The target is a DUF551 domain-containing protein from Pseudomonas.

Target sequence: MSEWIKCSDRLPETPVNSDTTFIVAVYRSRTYKTYVFAAEWLNEKLLNTDDDEQPEEGTPFTGWYSLEPHDDFDEYWMPLIDSGSGDEVTHWQPMPSPPGTQP

Starting minibinder sequence: SSISIRVRLNKGKRVVINVQKNGRMVPLYARKEEEGDEIRLTFPKPQEDARNPDVMRAIVEALREMGYDVEMEEDEESVTLILRRRRSQ

In silico complex, binder last:
């Protein structure tokens, strides 16, 4: 079990052009509460690339995202925080180990 | 503050537009369908920027600068831009 890491202290160090799942703590200004759930950190992940067109011409995006299902998109990355909302990703930590590793 | 939009119409069925506003850049997804001389870009409304009229206007202006006549349709689920390339005679 890892301790919480403040986003103001440091952000995840992940490979370029990657998405990595972390546990995040998100403050919602509307409710004045902090919620804990899984989200993805994108590190210069190239979007708008098709494997069969121009795979190297995507635009890199960095930040906290949620991968959402969609019928038309293989990857549908929604920003975790709406602009101007007052919400904030305050902390993060690595995902816990899966269950079933007990003797 | 100002909105900066960069649009590129690749051959694939997906277009991801870079929307930069207030110092933040986020993706905006559209499905692209081509039929004859018509291109349709459909933006799902769960996306914040698909519901932003200033963003959509900036996209329309960028497409017109690229040489397209552009029409806009909207329903409860999406915004659709219908493009036809303007041709010299």
């Amino acid at each position: 079990m890892s301790e919480w890491i403040k986003c103001s202290d440091r952000l995840p160090e992940t490979p370029v052009n990657s998405d990595t799942t972390f546990i995040v703590a998100v403050y919602r200004s509307r409710t004045y509460k902090t919620y804990v759930f899984a989200a993805e950190w994108l590190n210069e992940k190239l979007l708008n690339t098709d494997d069969d067109e121009q795979p190297e011409e995507g635009t890199p995006f960095t930040g906290w995202y949620s991968l959402e299902p969609h019928d038309d998109f293989d990857e549908y990355w929604m920003p975790l925080i709406d602009s101007g909302s007052g919400d904030e990703v305050t902390h993060w930590q690595p995902m816990p180990s899966p269950p079933g590793t007990q003797p | 503050s100002s909105i900066s939009i960069r649009v590129r119409l690749n051959k694939g069925k997906r277009v991801v537009i870079n929307v930069q506003k207030n110092g933040r850049m986020v993706p905006l997804y559209a499905r692209k369908e081509e039929e004859g001389d018509e291109i349709r870009l459909t933006f799902p409304k769960p996306q914040e920027d698909a519901r932003n009229p200033d963003v959509m206007r900036a996209i329309v202006e960028a497409l017109r600068e690229m040489g397209y006549d552009v029409e806009m349709e909207e329903d409860e689920e999406s915004v659709t831009l219908i493009l036809r390339r303007r041709r010299s005679q």

Every structure and binding outcome described here is a computational prediction, not a measurement.

The first step is R14K, in the binder's second strand, where Arg14 hydrogen-bonds to the backbone of the target's Thr49 and packs against Phe73. The predicted effect on binding is favorable, and the variant becomes the incumbent, the best design so far. Lys14 keeps Phe73 and trades the hydrogen bond for contact with Asp50 and a salt bridge to Asp74. Its compact charged tip probably suits these acidic loops.

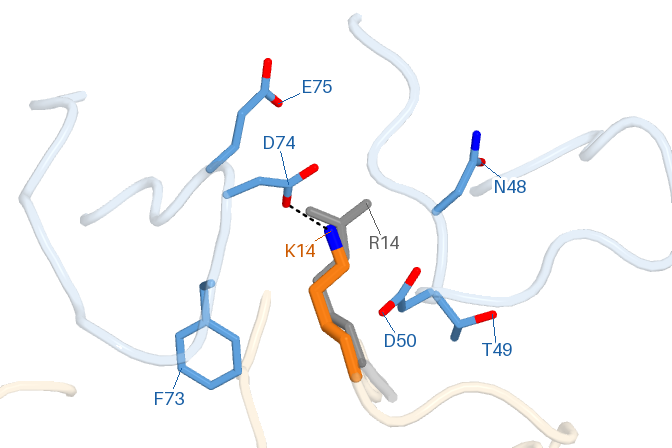
R14K near the target's Asp50, Phe73 and Asp74, with the old side chain gray, the new one orange and target residues blue. Throughout, dashed lines are the polar contacts of just the one model drawn; some don't hold up in repeat predictions, and the text doesn't count them.

Next comes Y29Q, in the third strand. Tyr29 lies against the target's Phe73, Tyr76 and Trp77 and hydrogen-bonds to the Trp77 backbone. This yields a binder predicted to grip far less firmly than the incumbent. No reliable bound arrangement emerges, suggesting that an amide cannot substitute for a ring among these aromatics.

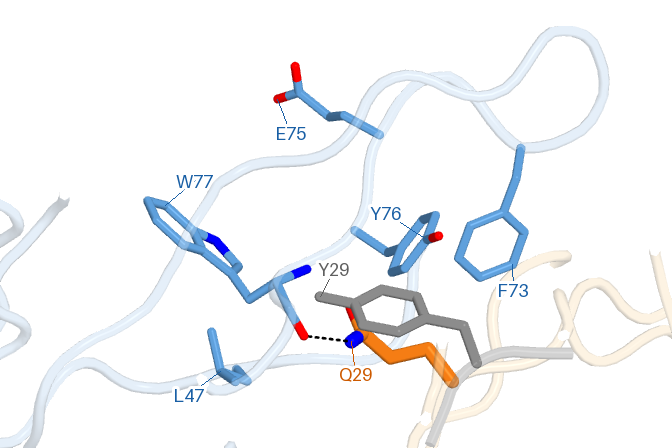
Y29Q beside the target's Phe73, Tyr76 and Trp77.

Further along that strand, R31Q replaces an arginine that forms a salt bridge with the target's Asp72. Following it, the binder is expected to bind about as tightly as the incumbent, which stays. Gln31 still touches Asp72, and the binder's Asn18 picks up a hydrogen bond to the target's Thr59. The salt bridge appears dispensable.

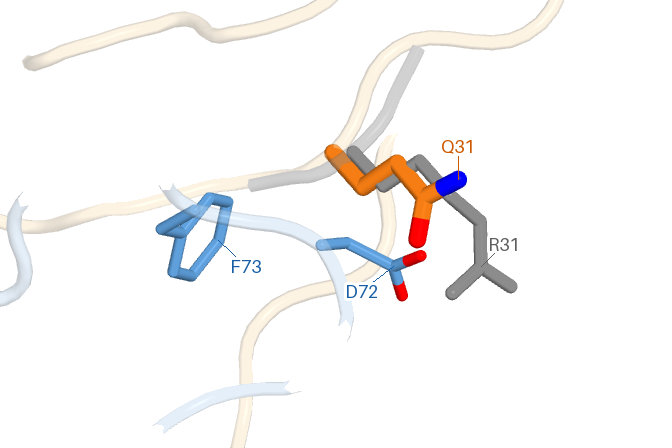
R31Q beside the target's Asp72 and Phe73.

P27G removes a third-strand proline nestled against the target's Leu47, Phe61 and Tyr65. Modelled binding comes out far weaker than for the incumbent, with no dependable placement on the target. Glycine likely leaves this hydrophobic patch unfilled and loosens the backbone.

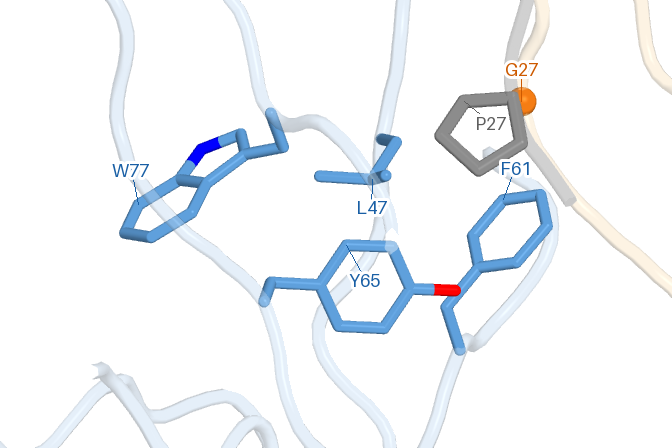
P27G facing the target's Leu47, Phe61 and Tyr65.

Y29E puts an acid where the tyrosine meets the target's aromatic cluster. Its predicted effect is strongly unfavorable, and the complex becomes uncertain. Losing the ring and bringing negative charge to an acidic target may both contribute.

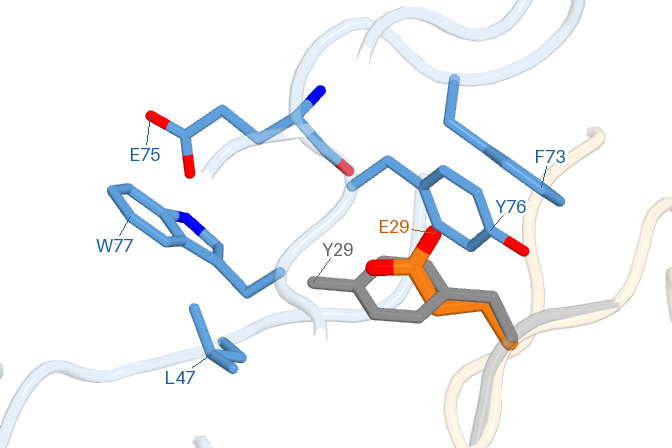
Y29E, laid onto the earlier pose, near the target's Phe73, Tyr76 and Trp77.

R31E reverses the charge that pairs with the target's Asp72. The resulting binder is predicted to hold on far less firmly, and its position cannot be trusted. Since neutral glutamine is tolerated, repulsion from Asp72 is the likely cause.

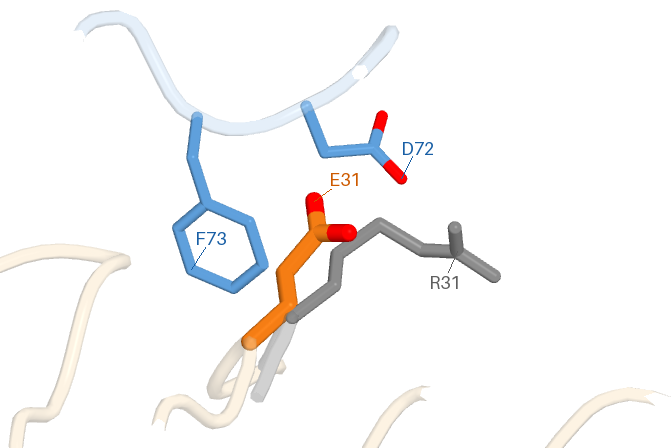
R31E beside the target's Asp72 and Phe73.

Y29G strips away the side chain that rests on the target's Phe73, Tyr76 and Trp77. The binder is then expected to bind far less tightly, and no convincing complex forms. Glycine adds no charge, so lost aromatic packing is a plausible common thread at this position.

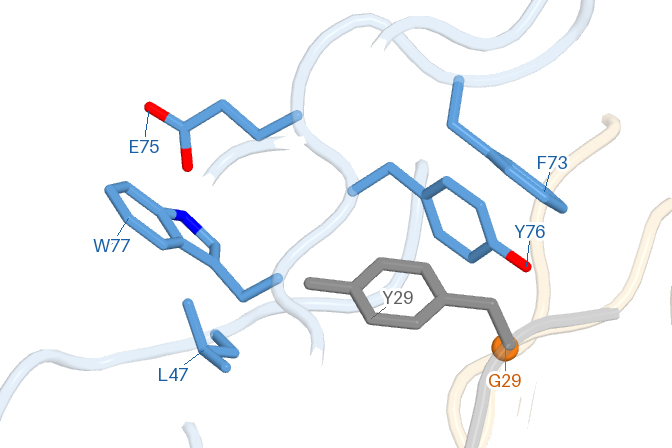
Y29G, laid onto the earlier pose, near the target's Phe73, Tyr76 and Trp77.

V16I enlarges a second-strand valine touching the target's Leu47 and Asn48. Computed binding comes out stronger, making this the incumbent. Ile16 packs on Leu47, while the binder's Lys13 and Lys14 gain backbone hydrogen bonds to the target's Asp50, and Lys14 also bonds to the Asn48 backbone. The extra bulk may settle this stretch against the target's loop.

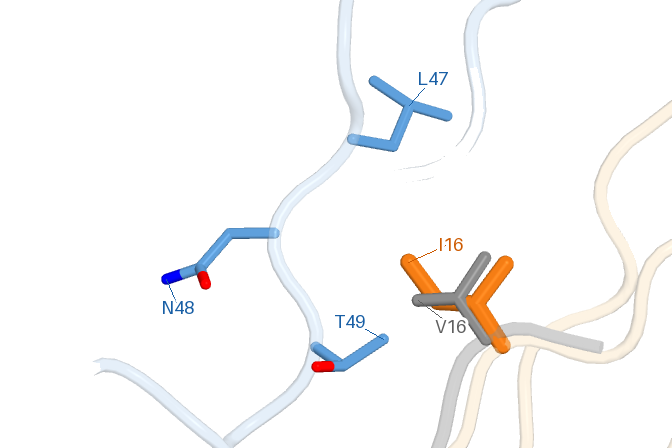
V16I beside the target's Leu47, Asn48 and Thr49.

P27I offers a branched hydrocarbon in place of the proline on the target's Leu47, Phe61 and Tyr65. The predicted effect is strongly unfavorable, with no trustworthy docking. Hydrophobicity alone seems insufficient, so proline's shape or backbone restraint probably matters.

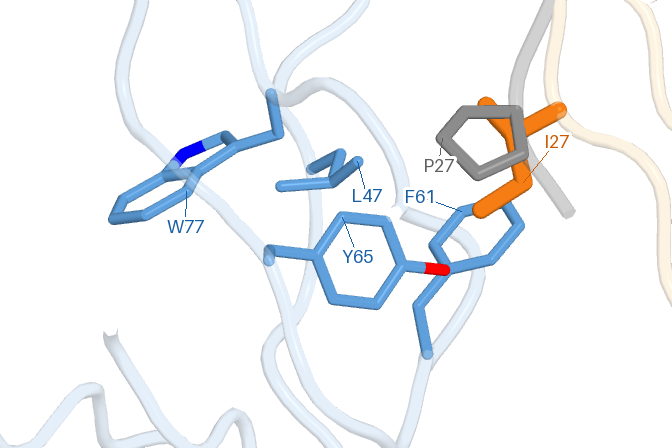
P27I, laid onto the earlier pose, facing the target's Leu47, Phe61 and Tyr65.

P27D swaps the same proline for an acid. This gives a far looser predicted grip, again without a credible bound structure. Besides losing the ring, it would press a charge against a nonpolar surface.

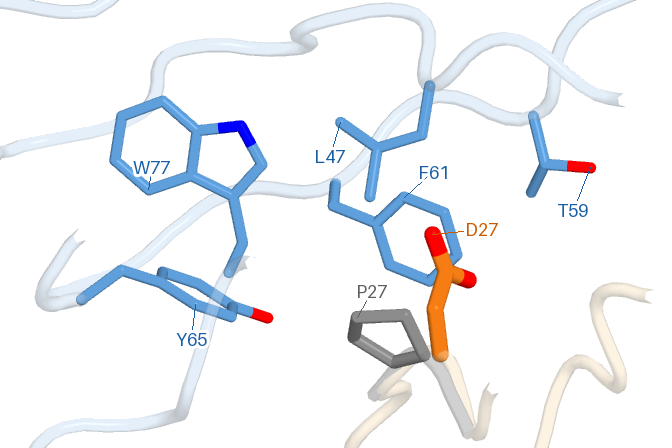
P27D, laid onto the earlier pose, facing the target's Leu47, Phe61 and Tyr65.

The next step combines N10H, N18W, V26D and P27I. On the target, the binder's loop residue Asn10 contacts Thr49 and Asp51, Asn18 hydrogen-bonds to Thr59, Val26 rests on Pro79, and Pro27 covers the hydrophobic patch. The variant is expected to bind far less tightly. Trp18 reaches Thr59 and Phe61, but His10 and Asp26 only graze the target, Ile27 misses Tyr65, and the backbone bonds to Asp50 vanish. P27I is damaging alone and could suffice as an explanation; the others' shares are unknown.

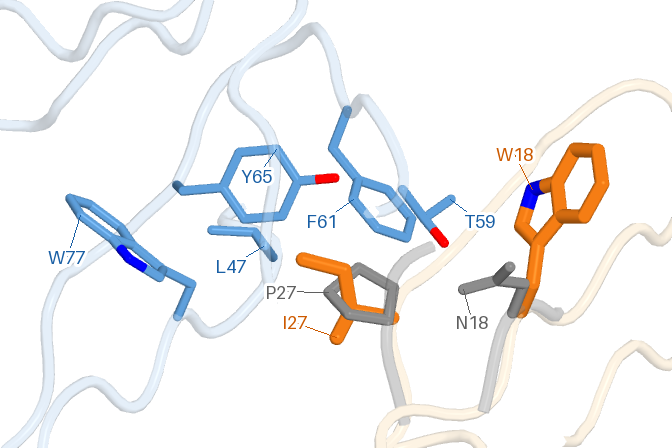
P27I and N18W near the target's Leu47, Thr59, Phe61 and Tyr65.

N18A shortens the second-strand asparagine that hydrogen-bonds to the target's Thr59. Predicted binding comes out stronger, and the variant takes over as incumbent. Ala18 gives up that bond and packs against the target's Phe61. A methyl group may suit the edge of the hydrophobic patch better than an amide, which is costly to pull out of water.

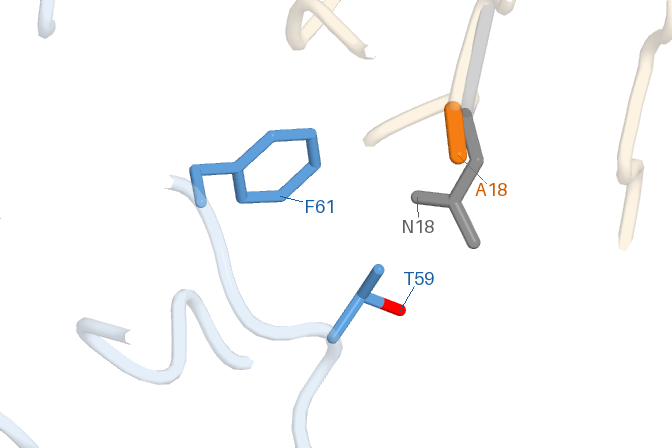
N18A beside the target's Thr59 and Phe61.

R31K changes the basic residue paired with the target's Asp72. Its predicted effect is essentially null, and the incumbent stays. Lys31 preserves both packing and salt bridge, so either base apparently serves.

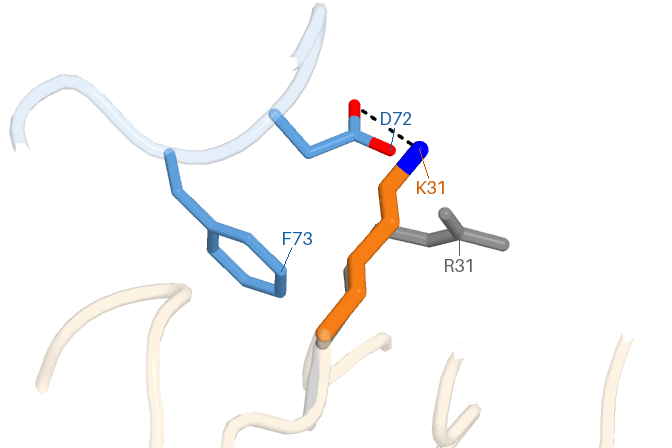
R31K beside the target's Asp72 and Phe73.

P27L, Y29P, E48G and M72V arrive together. Pro27 and Tyr29 occupy their hydrophobic and aromatic sites, the binder's loop residue Glu48 contacts the target's Asp82 and Ser83, and its fifth-strand Met72 has no consistent partner. The resulting binder is predicted to grip far less firmly, and its placement is unresolved. Losing both rings is a likely cause, though no replacement is isolated.

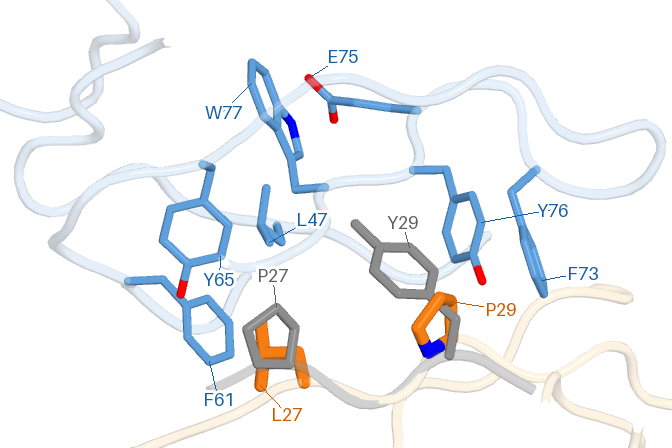
P27L and Y29P, laid onto the earlier pose, near the target's Leu47, Phe61, Phe73 and Trp77.

E48L replaces a glutamate that sits near the like-charged Asp82 of the target and hydrogen-bonds to both the backbone and side chain of Ser83. The binder is then expected to bind less tightly. Leu48 touches only Asp82, while the binder's Lys21 loses its bond to Ser83 and Arg51 its salt bridge to Asp82. This polar network seems to outweigh the repulsion.

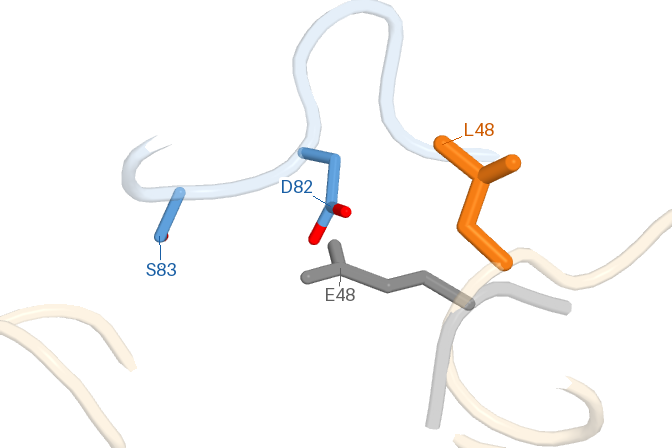
E48L beside the target's Asp82 and Ser83.

Another step joins R31K, P44Y, P46E and E77D. Arg31 pairs with the target's Asp72, and fourth-strand Pro44 packs on its His70 and Phe73. In the binder's loops, Pro46 just brushes the target's Met78, and Glu77 makes no lasting contact. Modelled binding comes out stronger, and all four pass into the incumbent. Tyr44 retains the packing and adds a hydrogen bond to Asp72, while Glu46 hydrogen-bonds to the target's Tyr76 and packs on Tyr76 and Met78. Lys31 keeps the salt bridge, and Asp77 stays uninvolved. Since R31K alone changes little, the added contacts plausibly explain the gain, but neither Tyr44 nor Glu46 can be credited individually.

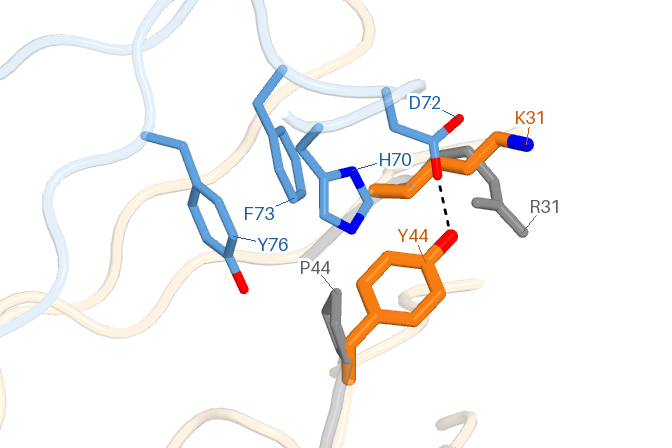
P44Y and R31K near the target's His70, Asp72 and Phe73.

N10H, P27F, Y29M and K31E together alter the residues facing the target's Thr49, hydrophobic patch, aromatic cluster and Asp72, respectively. Their predicted effect is strongly unfavorable, leaving no well-defined complex. Three already sensitive positions change at once, so the blame cannot be divided.

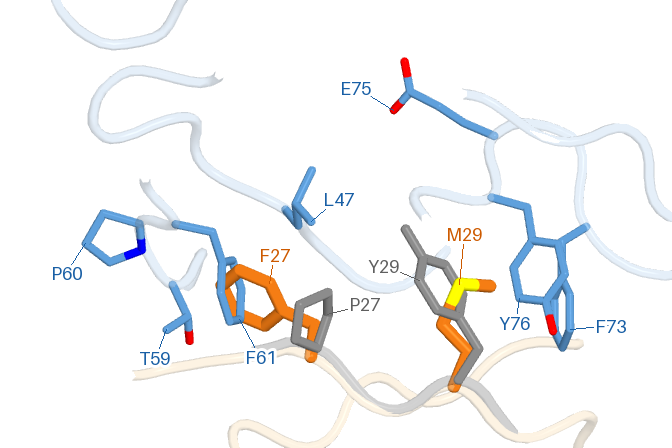
Y29M and P27F, laid onto the earlier pose, near the target's Leu47, Phe61, Phe73 and Tyr76.

Y29F removes the hydroxyl from Tyr29, which now packs on the target's Phe73, Glu75, Tyr76 and Trp77 and hydrogen-bonds to the backbones of Glu75 and Trp77. This yields a binder predicted to grip about as firmly as the incumbent, which stays. Phe29 loses those bonds but keeps all three aromatic neighbors, implying that the ring does most of the work.

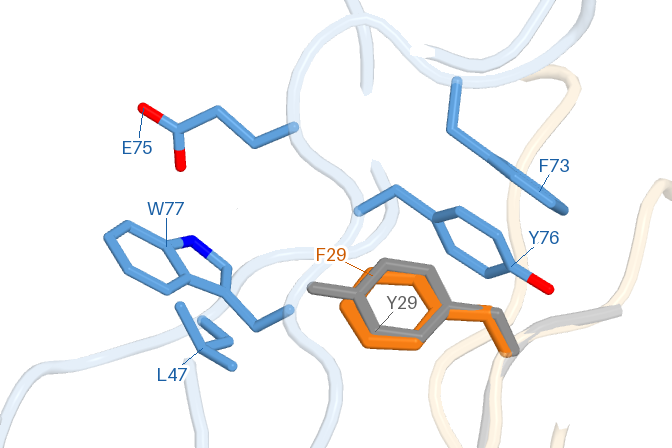
Y29F beside the target's Phe73, Glu75, Tyr76 and Trp77.

The best design overall carries R14K, V16I, N18A, R31K, P44Y, P46E and E77D. It is predicted to bind far better than the starting design, through a confidently modelled interface.

Final sequence: SSISIRVRLNKGKKVIIAVQKNGRMVPLYAKKEEEGDEIRLTFYKEQEDARNPDVMRAIVEALREMGYDVEMEEDEDSVTLILRRRRSQ

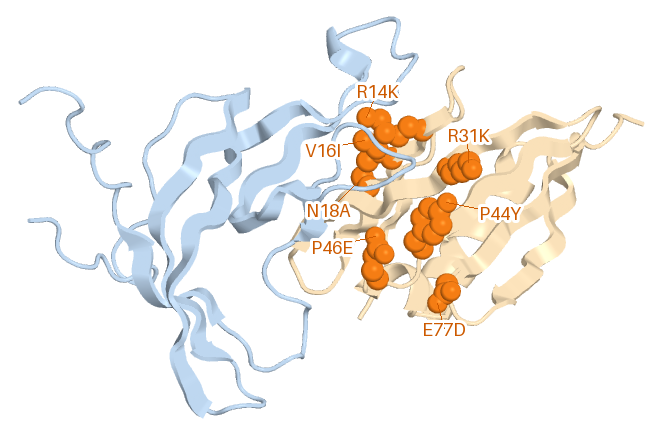
The final complex, with the target pale blue, the binder pale orange and side chains that differ from the start as orange spheres.

For this target, the predictions favor two anchors on the binder's third strand: proline at position 27 against the target's Leu47, Phe61 and Tyr65, and tyrosine or phenylalanine at 29 against its Phe73, Tyr76 and Trp77. Beside these, they favor isoleucine at binder position 16 and a small nonpolar residue at 18. The target's acidic loops suit lysine at 14, a basic or neutral polar residue at 31, and a hydrogen-bonding glutamate at 48. Tyrosine at 44 and glutamate at 46 are supported only as part of a combination. The changes to avoid are replacing Pro27, removing the aromatic ring at 29, placing an acid at 31 opposite the target's Asp72, and trading the polar contacts at 48 for a hydrophobic side chain.